# Fitting an antibody to a charged face of GroES

How can one binding surface satisfy acids, bases and hydrophobic groups that lie side by side? This site on the co-chaperonin GroES of Coxiella burnetii mixes all three across strands and loops, so a side chain that suits one neighbour may repel the next. The binder is an antibody Fv. All structures and outcomes here are model predictions, and none comes from an experiment.

Target sequence: MKIRPLHDRVVVRRLEEERTSAGGIVIPDSAAEKPSRGEVISVGPGKPLDNGEVRSLDVKVGDQILFGKYAGTEVKLAGDEYIVMREDDIMGVIEK

Starting design: VH: EVQLVQSGAEVKKPGSSVKVSCKASGYTDDLGFIHWVRQAPGQGLEWIGEILMSNGYTKYNQKFKDRATLTVDKSTSTAYMELSSLRSEDTAVYYCARERHSGGAKRLAVWGQGTLVTVSS VL: DIQMTQSPSSVSASVGDRVTITCKASQSISKYLAWYQQKPGKSPKLLIYKVGNLASGVPSRFSDSGSGTDFTLTISSLQPEDFATYFCQQDFSRPLTFGGGTKVEIK

HC and LC mark the binder's heavy and light chains, each numbered sequentially and not by an antibody scheme. At the start, HC L31, F33 and L52 gather around target I41, while CDR-H3 forms salt bridges with target R13, E16 and D80. Each step edits the running best and is compared with it.

## Step 1: HC D29→S and HC L52→I

How do HC D29→S and HC L52→I alter the way the binder recognises the target?

Result: Predicted recognition improves greatly, and both edits enter the running best. In CDR-H1, HC D29 only grazes target K2, whereas serine lies lightly against target M1, L77, A78, D80 and Y82. HC T28 and D30 gain backbone hydrogen bonds with target M1, although HC E50 loses its salt bridge to target R13. In CDR-H2, isoleucine rests on target I41 as leucine does. Removing a negative charge may let CDR-H1 settle near target D80, but this step cannot separate the two edits.

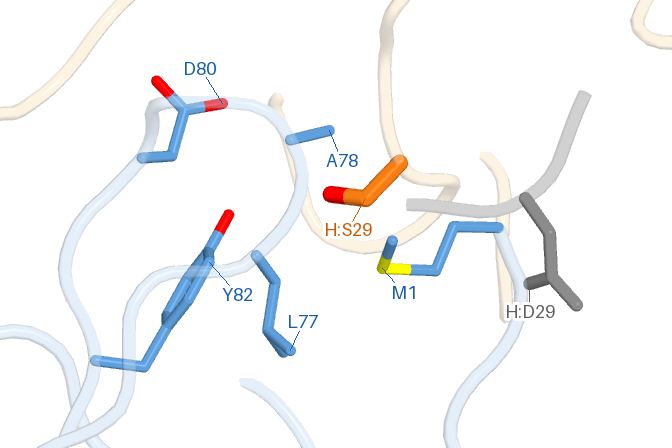
HC D29→S, with the old binder overlaid on the new pose, the old side chain gray, the new one orange and target M1, L77, A78, D80 and Y82 blue. The close-ups each come from a single predicted structure, whose polar contacts are dashed; the text follows the consensus of the predictions, so the two can differ.

## Step 2: HC G104→T

Does HC G104→T raise binding?

Result: It doesn't; it lowers predicted binding sharply, and glycine stays. This CDR-H3 glycine only brushes target R14 and E16, yet with threonine the binder cannot be placed reliably. The loop may need the flexibility or small size of glycine.

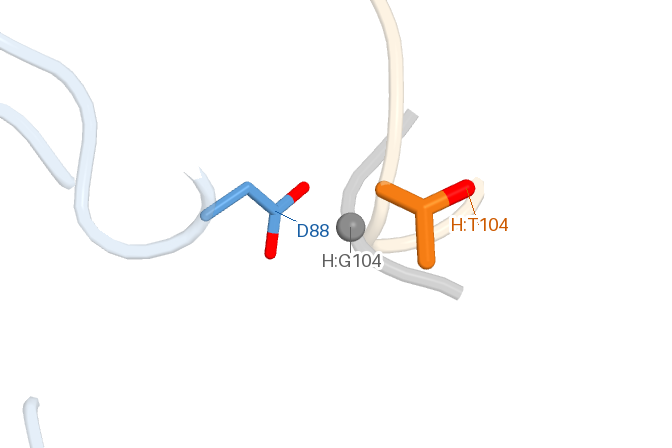
HC G104→T and target D88, with the old binder overlaid on the new pose.

## Step 3: LC K50→Y

Is it true that LC K50→Y would leave binding unaffected?

Result: No, computed binding drops steeply, so lysine is retained. From CDR-L2, LC K50 lies against target E16 and forms a salt bridge with it. The tyrosine variant gives no dependable complex, plausibly because a neutral ring cannot replace that charge pair.

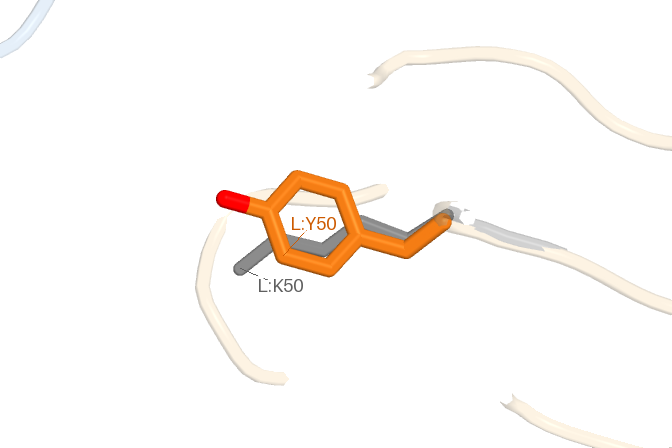
LC K50→Y, with the old binder overlaid on the new pose.

## Step 4: HC R98→I

How does HC R98→I alter recognition?

Result: Modelled recognition becomes far worse, and the edit is dropped. At the base of CDR-H3, arginine pairs with target D80, while isoleucine makes no lasting contact. CDR-H1 also loses its packing on target A78 and its backbone-to-backbone bonds with target M1. New contacts from HC T28 and H101 apparently cannot make up for these losses.

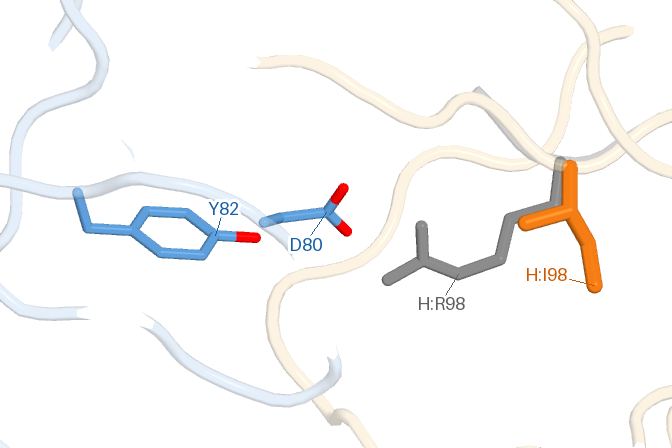
HC R98→I with target D80 and Y82.

## Step 5: HC S29→F and HC N55→W

Do HC S29→F and HC N55→W raise binding?

Result: They don't; predicted binding falls a long way, and neither is kept. Beforehand, HC S29 sits lightly against the target and HC N55, in CDR-H2, hydrogen-bonds to the backbone of target I41. With both rings present, the binder's position is uncertain. Crowding or loss of that bond could be responsible, so neither edit can be singled out.

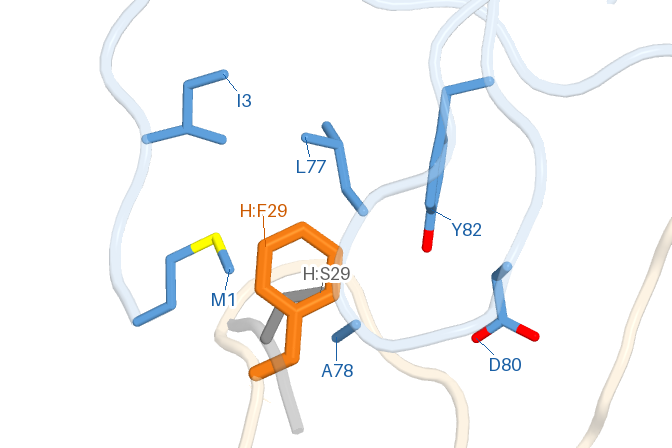
HC S29→F with target M1, I3, L77, A78, D80 and Y82.

## Step 6: HC K106→R

Would HC K106→R leave binding unaffected?

Result: No, predicted binding rises, and the edit joins the running best. In CDR-H3, lysine scarcely reaches target R13, whereas arginine packs against it despite their shared charge. LC R94 gains a salt bridge to target E39, while HC F33 and E99 lose their contacts with target R13. The flat ends of two arginines can stack, which may offset the repulsion.

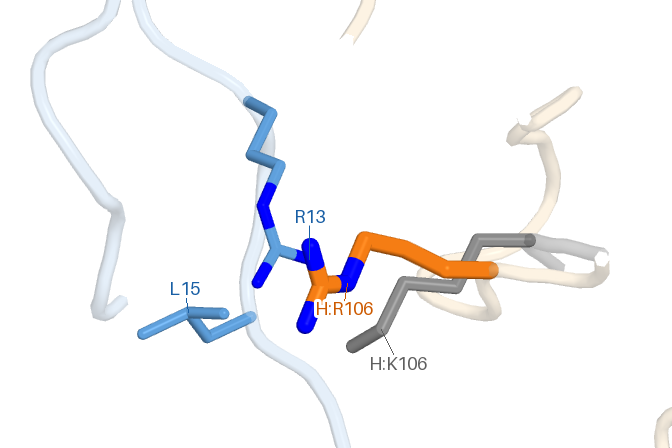
HC K106→R with target R13 and L15.

## Step 7: HC R100→K

What does HC R100→K do to recognition?

Result: Computed recognition is about unchanged, and arginine stays. Its hydrogen bond from CDR-H3 to the backbone of target A78 gives way to glancing contact with target G79 and D80. Meanwhile LC K31 gains a salt bridge to target E18, which may balance the loss.

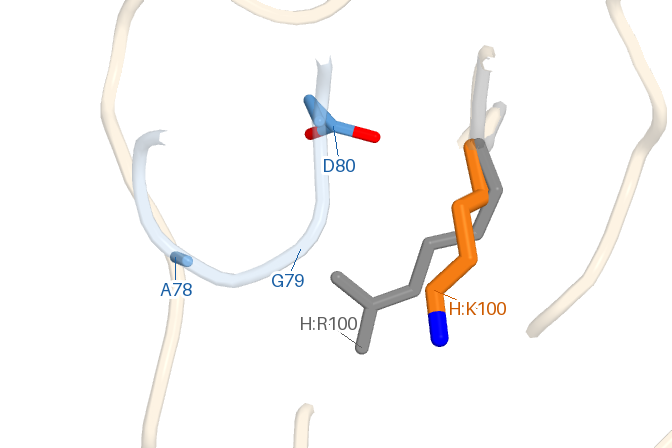
HC R100→K with target A78, G79 and D80.

## Step 8: HC S102→R

Does HC S102→R strengthen binding?

Result: It doesn't; it weakens predicted binding and is set aside. The CDR-H3 serine rests against target E81. Arginine keeps that contact and adds a salt bridge, but it also approaches the positive target K76, and HC R106 stops packing against target R13. The new charge pair seems not to repay these costs.

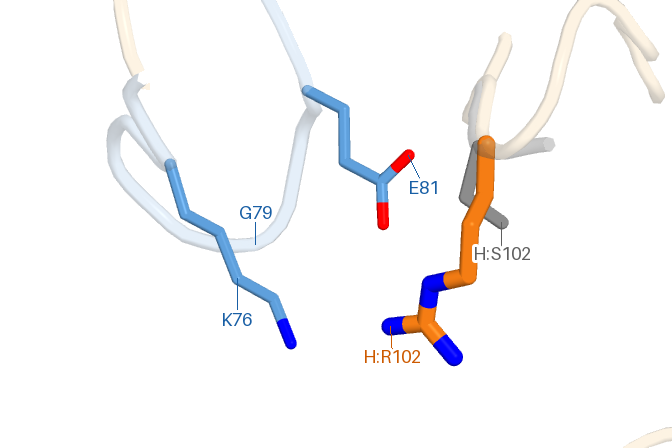
HC S102→R with target K76, G79 and E81.

## Step 9: HC S102→Y

Is it true that HC S102→Y would make no difference to binding?

Result: No, modelled binding drops, and serine remains. Tyrosine still lies against target E81, but HC H101 loses a hydrogen bond to that residue's backbone, and HC R106 again loses its packing on target R13. Since a charged and a neutral replacement both fare worse, bulk here may disturb the loop.

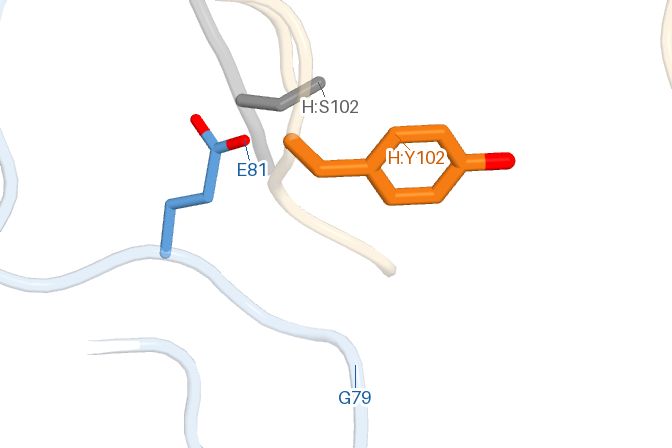
HC S102→Y with target G79 and E81.

## Step 10: HC T28→I

How does HC T28→I change recognition?

Result: Predicted recognition worsens greatly, so threonine is kept. Its backbone hydrogen bond to target M1 disappears, and isoleucine finds no stable partner, although HC Y27 now bonds to target M1. Because the lost bond belongs to the backbone, the side chain probably acts indirectly, by shaping CDR-H1.

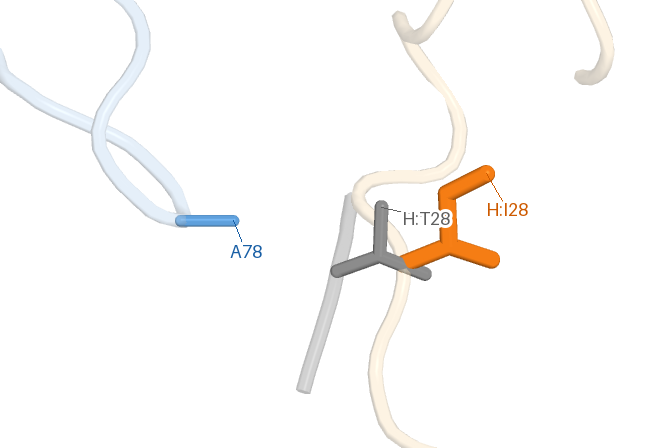
HC T28→I with target A78.

## Step 11: HC R98→G and LC Y32→R

Do HC R98→G and LC Y32→R raise binding?

Result: They don't; computed binding is much lower, and both are discarded. The edits remove the arginine that pairs with target D80 and the CDR-L1 ring that lies on target E16, and no trustworthy arrangement emerges. Step 4 suggests that losing HC R98 could suffice, leaving the effect of the LC edit unknown.

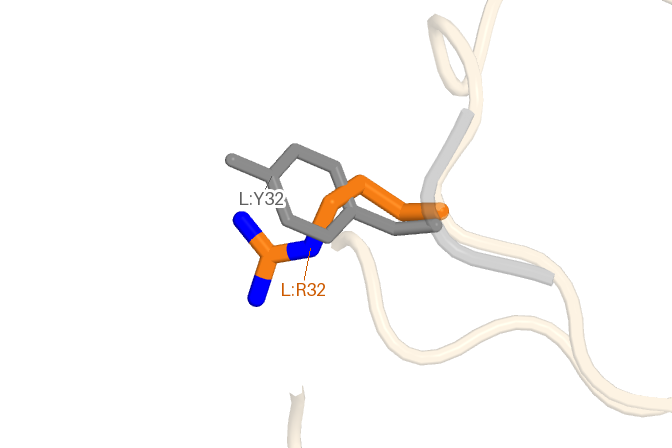
LC Y32→R, with the old binder overlaid on the new pose.

## Step 12: HC S102→R and LC D91→S

Would HC S102→R with LC D91→S leave binding as it is?

Result: No, predicted binding drops slightly, and the running best stands. Arginine again adds a salt bridge to the contact that serine makes with target E81. In CDR-L3, neither residue at LC 91 holds a steady target contact. The loss is milder than in step 8, so the LC edit may help, perhaps by removing a charge that lies near target E16 in the starting design.

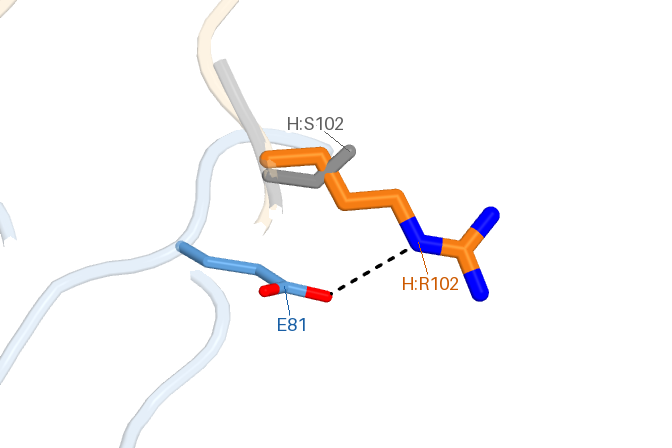
HC S102→R with target E81.

## Step 13: HC H101→Y

How does HC H101→Y alter recognition?

Result: Modelled recognition improves, and tyrosine is carried forward. Like histidine, it lies against target R13 and bonds through its CDR-H3 backbone to target D80 and E81. The side-chain hydrogen bond moves from the backbone of target E81 to that of target R14. HC F33 and E99 regain their contacts with target R13, while HC R106 loses its packing there. The longer ring may organise this cluster better.

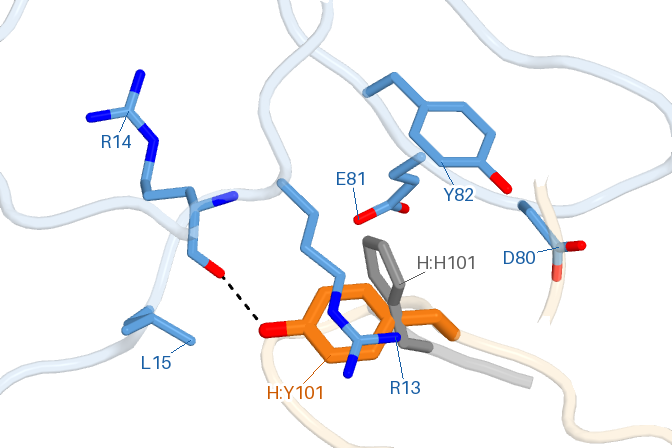
HC H101→Y with target R13, R14, L15, D80, E81 and Y82.

## Step 14: HC S29→D and HC Y101→H

Do HC S29→D and HC Y101→H increase binding?

Result: They don't; predicted binding falls sharply, and neither is adopted. Aspartate engages target L77 and Y82 more closely than serine does, but brings its charge beside target D80. Histidine gives up the bond to target R14, and HC F33 leaves target R13. The fall exceeds the gain in step 13, suggesting that repulsion between the acids adds to the cost of losing tyrosine.

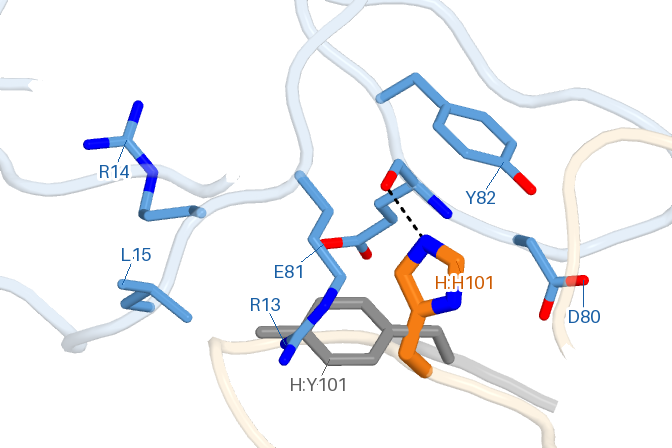
HC Y101→H with target R13, R14, L15, D80, E81 and Y82.

## Step 15: LC F92→V

Is it true that LC F92→V would leave binding unaffected?

Result: Yes, predicted binding is essentially unaffected, and phenylalanine stays. In CDR-L3, the ring only skims target E18, and valine only skims target R19. Such marginal contact probably explains the tolerance.

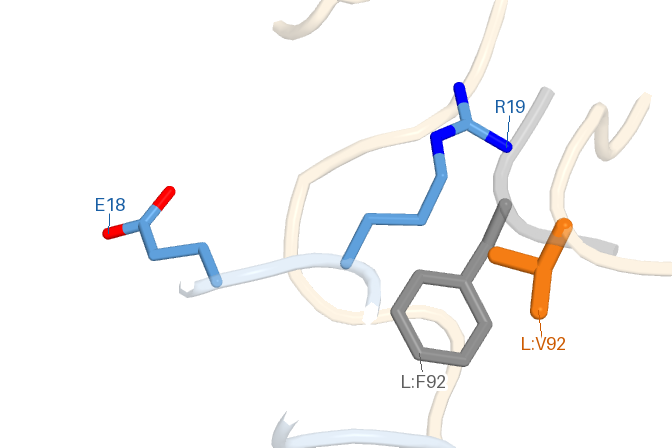
LC F92→V with target E18 and R19.

## The final design

The overall best is the design from step 13, with far better predicted binding than the start. It carries HC D29→S, L52→I, H101→Y and K106→R.

Final sequence: VH: EVQLVQSGAEVKKPGSSVKVSCKASGYTSDLGFIHWVRQAPGQGLEWIGEIIMSNGYTKYNQKFKDRATLTVDKSTSTAYMELSSLRSEDTAVYYCARERYSGGARRLAVWGQGTLVTVSS VL: DIQMTQSPSSVSASVGDRVTITCKASQSISKYLAWYQQKPGKSPKLLIYKVGNLASGVPSRFSDSGSGTDFTLTISSLQPEDFATYFCQQDFSRPLTFGGGTKVEIK

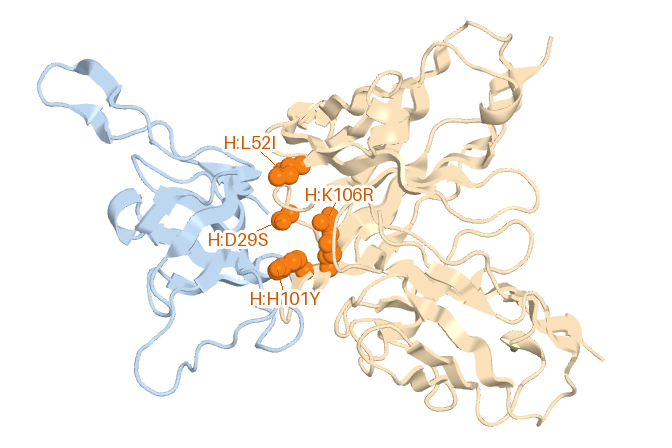
The whole final complex, with the target pale blue, the binder pale orange and side chains that differ from the start as orange spheres.

## What this target wants from a binder

The predictions favor positive partners for two acids: HC R98 for target D80 and LC K50 for target E16. Around target R13, they favor the rings of HC F33 and Y101 with the acid HC E99, and arginine over lysine at HC 106. Hydrophobic HC L31, F33 and I52 cover target I41, while HC N55 bonds to its backbone and HC Y57 lies on target V61 and G62.

The loops appear to need modest side chains, with threonine at HC 28, serine at HC 29 and 102, and glycine at HC 104. HC 100 and LC 92 each tolerate the one replacement tried. The predictions argue against removing either positive partner, placing an acid beside target D80, or adding bulk at the small loop positions, even when that bulk brings a new salt bridge.